The target was a DNA-directed RNA polymerase subunit from Sordariomycetes.

Target sequence: MFFLYNMERRVTLHPSYFGRNMHELVTSKLLKDVEGTCAGSYYIISIMDTFDISEGRILPSSGLAEFTVGYRAVVWRPFKGETVDAVVYSINPQGFFAQAGPLRLFVSAHLIPSDIKWDPNATPPQFTNNEDTVIEPGTHVRVKIIGTRTEVGEMWAIGSIKEDYLGLVRSSEPRASKTSEAEADEAKSDETMADESESVATESVTLADEAESVATLAGESESDVTMADESMADGA

Starting minibinder sequence: DEESRRKLIKLLIRLPEDYLYQYVNKDYEEYERKLQEILEEVKSVDVGSELEEYKNQIIKMTERMIRRAQRRKREQ

This is the structural model for those sequences.
Amino acid sequence: MFFLYNMERRVTLHPSYFGRNMHELVTSKLLKDVEGTCAGSYYIISIMDTFDISEGRILPSSGLAEFTVGYRAVVWRPFKGETVDAVVYSINPQGFFAQAGPLRLFVSAHLIPSDIKWDPNATPPQFTNNEDTVIEPGTHVRVKIIGTRTEVGEMWAIGSIKEDYLGLVRSSEPRASKTSEAEADEAKSDETMADESESVATESVTLADEAESVATLAGESESDVTMADESMADGA
Amino acid sequence: DEESRRKLIKLLIRLPEDYLYQYVNKDYEEYERKLQEILEEVKSVDVGSELEEYKNQIIKMTERMIRRAQRRKREQ
């Protein structure tokens, strides 16, 4: 599911980079450090805007200049119960591994329908029901997330294809057919988990405003402040 | 107006969808082409002063994503 998150990050620059273009260099380093990375339970796709770049501060212990940078980014966060389209990349008797964007999935053999069985004698080895269903590397599958886990800068999930609407998918179908509406609706339900890694910023914005962020991004450019107030007003 | 707002929101959501889809396929030339399409669509949306900054933020973000795609294409 996609969100707009307001976040903060400390960016350090070596003194050799000091100059009149300091803000540009800070922003460039932020982009390189953050975009395309896992930040705990979510993946940062792209920074939409930066704001509130602090004055540079020399760190006593290292001599580097430290800046605190506020930024707004488009992020992706997988949820338990969410359905994603993935491509199988590895398979063995215990199950198969698939990838949905930056999310790596494992589907245990126990979470594969019982009529789809491991066939070690096939060329290549595969899961099959000896009819139209074959699961092998390159197969497109629709997977339900039953649990998520972050490992060393990677996002992992355990998935299932055990329900009727899951499993083999026609190749090249866009997986985004339901995602845009689900993003708007589900945004507020995950506010408490949105930011263990950016704790301060998320605490001040309930981000129930994610649904309103999408509307606000369309209609009310000044509403960044309003969205924060709306969260506080809802608290009453 | 409200129709323009909806157009901008749909374009903003399209950006990350295309990004995730290209992550698996690693076809940065097609990804760049899709980003250029989105950029032109965003620029064509006629908005009032209330939406002007929002539109500009989407444009700037899309332009950065295009530059990233071009860089990754060269590294491929």
């Amino acid at each position: 599911m996609f969100f707009l998150y307001n976040m903060e990050r400390r960016v350090t620059l070596h003194p050799s980079y000091f100059g009149r273009n300091m803000h540009e260099l800070v922003t460039s380093k932020l982009l390189k450090d953050v975009e395309g990375t896992c930040a705990g339970s979510y993946y940062i796709i792209s920074i939409m805007d930066t704001f509130d770049i602090s004055e540079g501060r020399i760190l006593p212990s290292s001599g580097l200049a430290e800046f605190t940078v506020g930024y707004r980014a488009v992020v992706w966060r997988p949820f338990k119960g969410e359905t994603v389209d993935a491509v199988v990349y590895s398979i063995n008797p215990q199950g198969f591994f698939a990838q949905a964007g930056p999310l790596r999935l494992f589907v245990s053999a126990h979470l594969i329908p019982s009529d789809i069985k491991w066939d070690p004698n096939a060329t290549p080895p595969q899961f099959t029901n000896n009819e139209d269903t074959v699961i092998e590397p390159g197969t497109h599958v629709r997977v339900k997330i039953i649990g998520t886990r972050t490992e060393v800068g990677e996002m992992w999930a355990i998935g299932s294809i055990k329900e009727d609407y899951l499993g083999l998918v026609r190749s090249s179908e866009p997986r985004a057919s339901k995602t845009s509406e689900a993003e708007a609706d589900e945004a507020k339900s995950d506010e408490t988990m949105a930011d263990e890694s950016e704790s301060v910023a998320t605490e001040s914005v309930t981000l129930a405003d994610e649904a309103e962020s999408v509307a606000t991004l369309a209609g009310e450019s000044e509403s960044d402040v309003t969205m924060a107030d709306e969260s506080m007003a809802d608290g009453a | 107006d409200e129709e323009s707002r909806r157009k901008l929101i749909k374009l903003l959501i399209r950006l990350p969808e295309d990004y995730l889809y290209q992550y698996v396929n690693k076809d940065y030339e097609e990804y760049e082409r899709k980003l250029q399409e989105i950029l032109e669509e965003v620029k064509s949306v006629d908005v009032g002063s209330e939406l002007e900054e929002y539109k500009n933020q989407i444009i700037k973000m899309t332009e950065r994503m295009i530059r990233r795609a071009q860089r990754r294409k060269r590294e491929q």

None of these binders was made or tested; their structures and binding effects were all predicted.

We began with Glu17Met+Leu20Gln+Glu50Asp+Tyr54Arg in the binder. In its first helix, Glu17 lay against target Phe2, and Leu20 against target Phe2, Trp76 and Pro102. In its third, Tyr54 touched target Met48, while Glu50 had no lasting partner. Taken as a set, these changes appeared to disfavor predicted binding, so we kept the starting sequence as parent. The mutant had no reliable placement on the target. Polar groups at 20 and 54 may have suited those greasy surfaces poorly, though neither was tried alone.

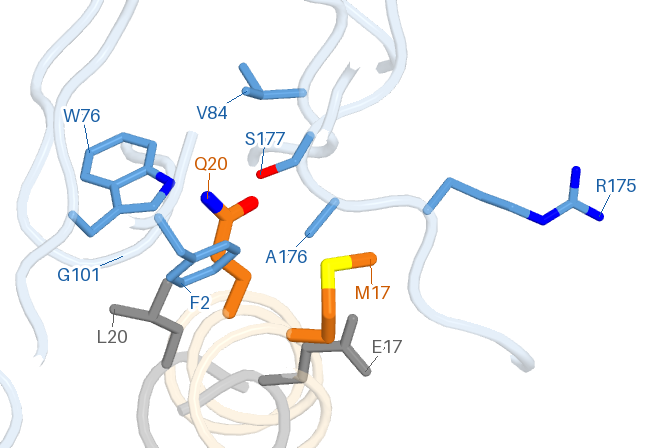
Leu20Gln and Glu17Met near target Phe2, Trp76 and Gly101, with old side chains gray, new ones orange and target residues blue. Dashes in these pictures mark polar contacts in a single prediction; the discussion ignores those that don't recur across predictions.

Next came Leu12Ile+Ile13Val+Lys34Arg. Binder Leu12 grazed target Leu4, Met48 and Val74, while Ile13 and, in the second helix, Lys34 held no regular contact. Our model estimated that the combination boosted binding, and it became the parent sequence. Ile12 lost its light contacts, Val13 brushed target Phe2, and Arg34 sat near the similarly charged target Arg175. As the binder shifted, its Arg64 gained a hydrogen bond to target Ser46 and its Arg68 lost one to the backbone of target Ile45. This mixed exchange offered no clear explanation.

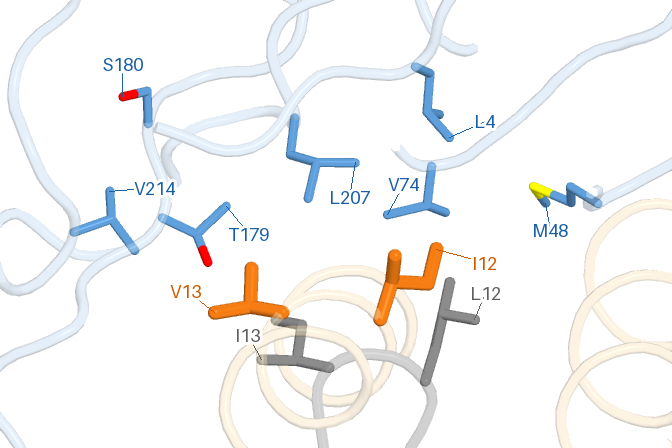
Ile13Val and Leu12Ile near target Leu4, Met48 and Val74.

In Ile9Leu+Arg68Lys, binder Ile9 had no consistent partner, whereas Arg68, in the third helix, formed a salt bridge with target Glu35. The pair, when placed in the parent sequence, favorably shifted predicted binding and was carried forward. Leu9 remained unengaged and Lys68 kept the bridge, suggesting that either positive side chain could serve. Binder Val24 gained target Ala100 while binder Gln57 left target Met48, so a small repositioning may have mattered.

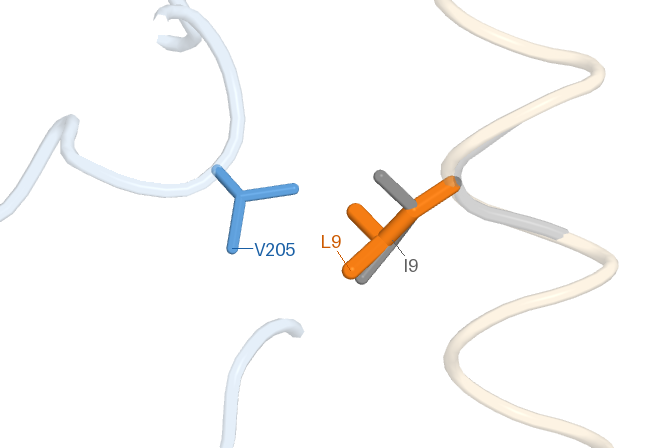
Ile9Leu near target Val205, with the old binder overlaid on the new pose.

Glu17Asn+Glu53Arg replaced the binder glutamate on target Phe2 and a third-helix glutamate with no stable contact. Following these changes, modelled binding was sharply reduced, and we set them aside. With no dependable complex to inspect, we could not tell which was responsible.

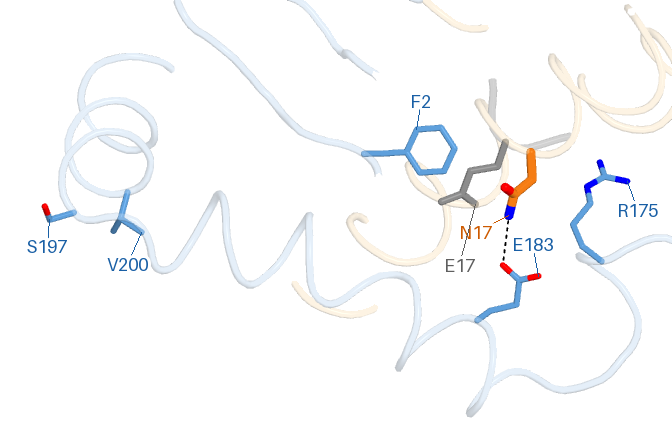
Glu17Asn with target Phe2, Arg175 and Glu183.

We then tried Tyr19Arg+Tyr23Phe+Asn25Gly. Binder Tyr19 hydrogen-bonded to target Tyr43 and rested on both it and Ile45. Binder Tyr23 covered target Gly101 and Pro102, and Asn25 skimmed target His140. Against the parent sequence, this mutant was predicted to be a much poorer binder and was dropped. Its position on the target was uncertain. Losing the ring at 19 was one plausible cause, since arginine would struggle to reproduce both its packing and its hydrogen-bond geometry.

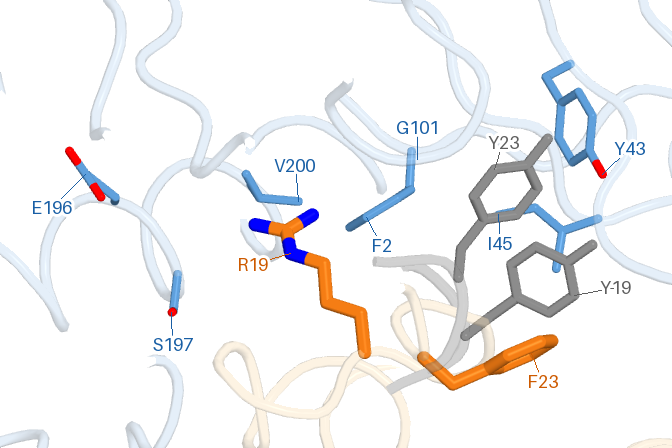
Tyr19Arg and Tyr23Phe, overlaid on the parent's pose, near target Tyr43, Ile45 and Gly101.

Glu17Leu+Tyr23His+Glu30His+Arg34Asn altered the binder residues lying on target Phe2, the Gly101–Pro102 loop and Arg175, along with the unpartnered Glu30. Taken together, the changes appeared to disfavor predicted binding strongly, and the parent stayed. No trustworthy arrangement emerged. Leucine might seem a natural neighbor for phenylalanine, but any benefit was impossible to see in this company.

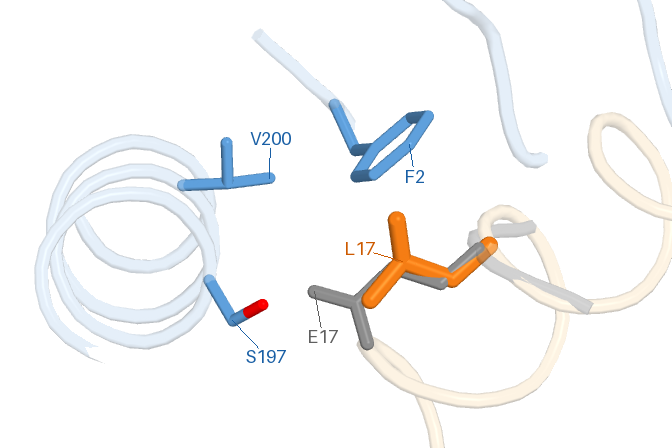
Glu17Leu, overlaid on the parent's pose, near target Phe2, Ser197 and Val200.

Lys10Gln+Glu17Asn removed charges from the binder's first helix, where Lys10 had no steady partner and Glu17 met target Phe2. Our model estimated that this greatly diminished binding, so neither change was kept. The binder found no convincing resting place, leaving the cause open.

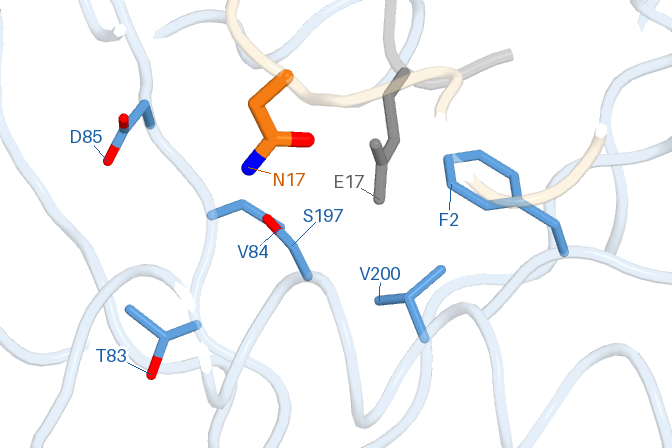
Glu17Asn, overlaid on the parent's pose, near target Phe2, Val84 and Asp85.

Lys10Gln was then tried alone, at that same unengaged binder position. The change, when placed in the parent sequence, shifted predicted binding very unfavorably and was discarded. Gln10 also lacked a partner, but the binder moved, its Gln57 regaining target Met48 and its Val24 losing target Ala100. The contacts hardly explained so large an effect; the lysine may have offered longer-range attraction to this acidic target.

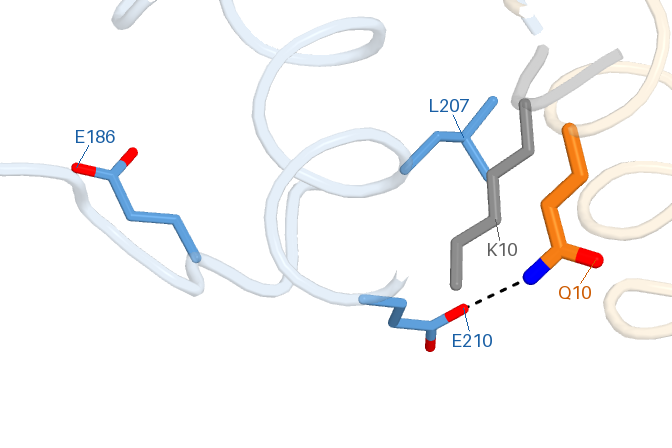
Lys10Gln with target Glu186, Leu207 and Glu210.

Glu2Ser+Glu17Asn paired a change near the binder's N-terminus, where Glu2 held no regular contact, with replacement of the glutamate on target Phe2. Following this pair, computed binding was heavily reduced, and the parent was retained. The complex was unresolved, as in the earlier mutants containing Asn17, which cast suspicion on that shared change.

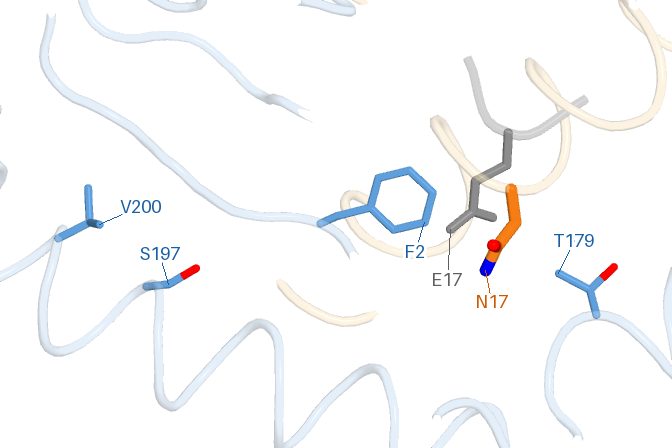
Glu17Asn with target Phe2, Thr179 and Ser197.

In Arg5Met+Tyr21Val+Arg33Tyr, binder Arg5 had just reached target Glu230, Tyr21 had leaned on target Pro174, and Arg33 had no fixed partner. Against the parent sequence, the mutant was predicted to bind far more weakly, and we left it behind. It had no well-defined placement. Lost positive charge or altered packing at 21 could have contributed, but we could not separate them.

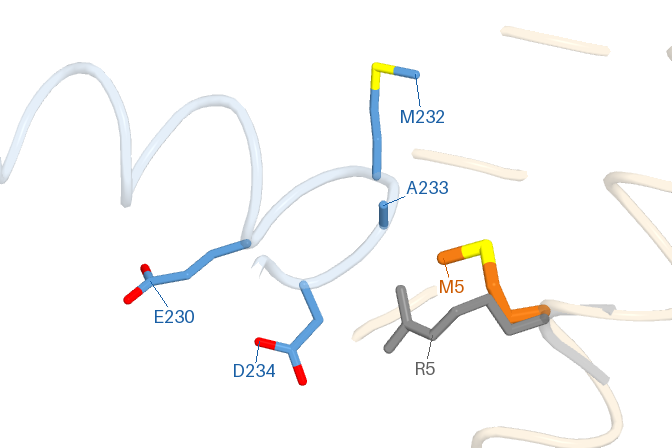
Arg5Met, overlaid on the parent's pose, near target Glu230, Met232 and Asp234.

We next isolated Glu17Asn, at the binder's contact with target Phe2. Taken on its own, it appeared to disfavor predicted binding severely and was not adopted. Again no reliable complex formed, so this change alone sufficed to unsettle this parent. Asparagine is shorter and less helix-friendly than glutamate, which may have mattered right after binder Pro16.

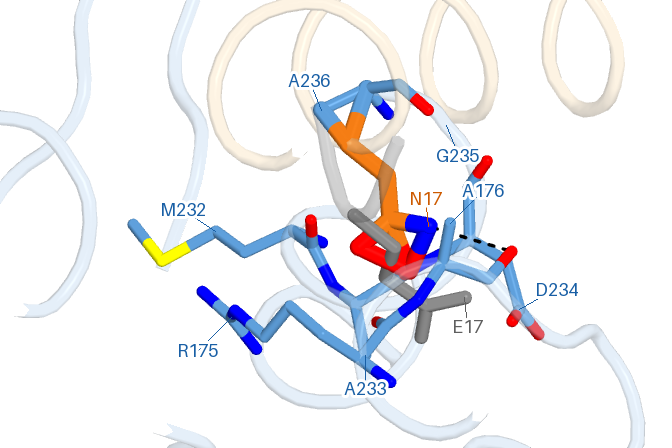
Glu17Asn with target Arg175, Ala176 and Met232.

Arg14Gln neutralized a first-helix binder residue with no persistent target contact. Our model estimated that it diminished binding substantially, and the parent stood. Gln14 was equally unengaged, but the binder shifted and its Tyr23 slipped off target Pro102. As with Lys10, the positive charge may have acted at a distance, though no direct contact showed this.

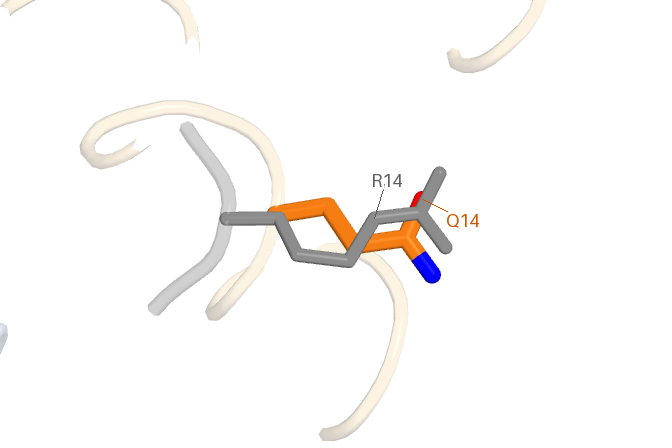
Arg14Gln, with no target residue close enough to draw.

Then came Val24Asn+Gln57Phe+Met65Pro. Binder Val24 nestled against target Val87, Ala100 and Gly101. In the third helix, Gln57 touched and hydrogen-bonded to target Asp49, and Met65 lay on target Ser46. These changes, when placed in the parent sequence, shifted predicted binding far in the unfavorable direction and were rejected. The model gave no credible complex. Each was a suspect: asparagine brought polarity to a nonpolar patch, phenylalanine could not supply the hydrogen bond, and proline tends to break helices.

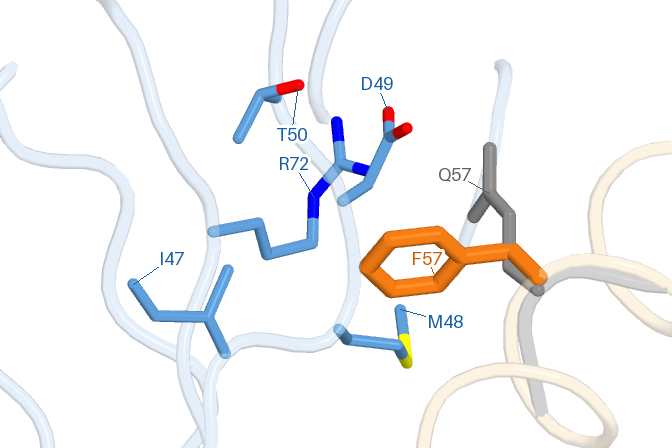
Gln57Phe, overlaid on the parent's pose, near target Met48, Asp49 and Arg72.

In Pro16Gly+Glu17Asn+Tyr21Ile+Glu53Arg, binder Pro16 had rested on target Phe2 and Val74, Glu17 on Phe2, and Tyr21 on Pro174, while Glu53 had no firm partner. Following these changes, predicted binding was enhanced, and this became the parent sequence. Gly16 lightly touched target Phe2 and Ile45, Asn17 sat on Phe2, Ile21 met Ala176, and Arg53 formed a salt bridge with Asp49. Binder Ile12 gained target Val74, although binder Tyr23 left target Gly101 and Pro102, and binder Val24 left target Val87.

Because Glu17Asn+Glu53Arg had fared badly in the same parent, the reversal required Pro16Gly, Tyr21Ile or both. Perhaps removing the rigid proline let the helix settle in a way that accommodated asparagine.

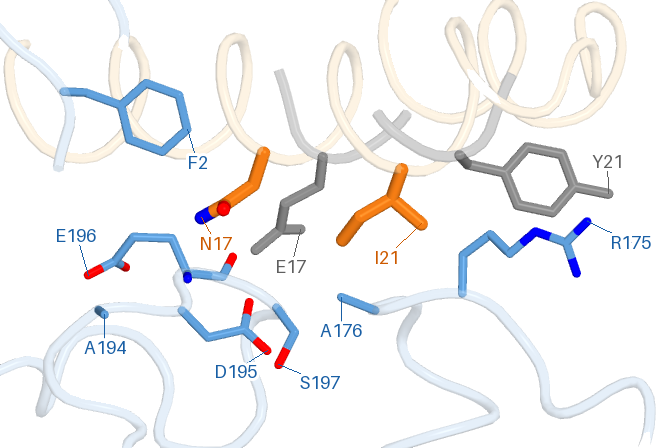
Glu17Asn and Tyr21Ile near target Phe2, Arg175 and Ala176.

Ile58Thr changed a third-helix binder residue that only grazed target Met48. Against the parent sequence, it was predicted to make a better binder, and we kept it. Thr58 still just brushed Met48, but binder Ile12 now pressed on that methionine, binder Leu20 reached target Gly101, and binder Tyr23 met target Tyr43. The smaller side chain may have let the helices seat more snugly.

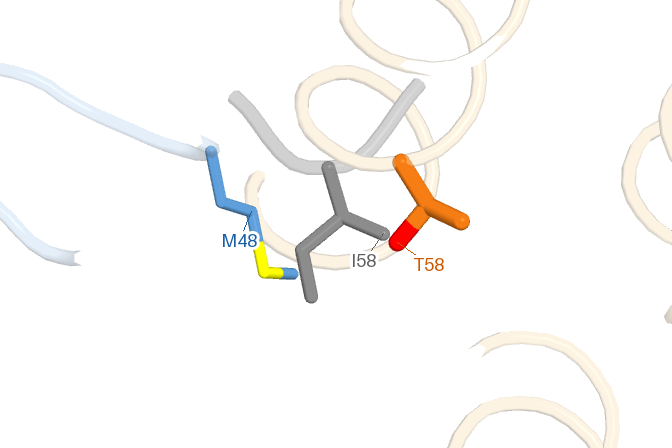
Ile58Thr beside target Met48.

That mutant was the best overall, with a confidently modelled interface and predicted binding far above the start. It carried Ile9Leu+Leu12Ile+Ile13Val+Pro16Gly+Glu17Asn+Tyr21Ile+Lys34Arg+Glu53Arg+Ile58Thr+Arg68Lys.

Final sequence: DEESRRKLLKLIVRLGNDYLIQYVNKDYEEYERRLQEILEEVKSVDVGSELERYKNQTIKMTERMIRKAQRRKREQ

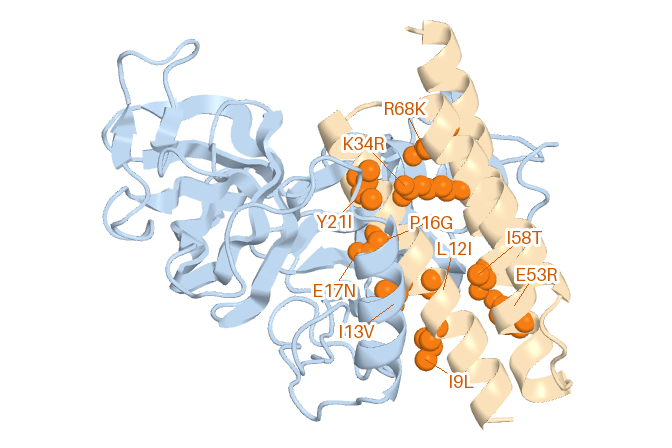
The final complex, with the target pale blue, the binder pale orange and side chains differing from the start as orange spheres.

So what did this target want? The predictions favored a largely nonpolar face on the binder's first helix: aliphatic residues at 12, 13, 20 and 24 against target Met48, Val74, Phe2, Trp76 and Val87, and tyrosines at 19 and 23 against target Tyr43, Ile45 and the Gly101–Pro102 loop. In the third helix, they favored binder Tyr54, Met61 and Met65 along the target's Ser46–Met48 strand, with the smaller threonine at 58.

Around that core, the favored design placed binder Arg53 and the hydrogen-bonding Gln57 at target Asp49, binder Arg64 and Lys68 at target Glu35, and binder Arg34 at target Glu173. Most of these positions were never varied alone, so their individual worth remained uncertain.

The predictions argued against neutralizing binder Lys10 or Arg14, despite their lack of steady contacts, and more tentatively against polar replacements at 20, 24 and 54, arginine at 19, or proline within the third helix. Asn17 was favored only together with Gly16, Ile21 and Arg53, so it was best avoided as a lone change.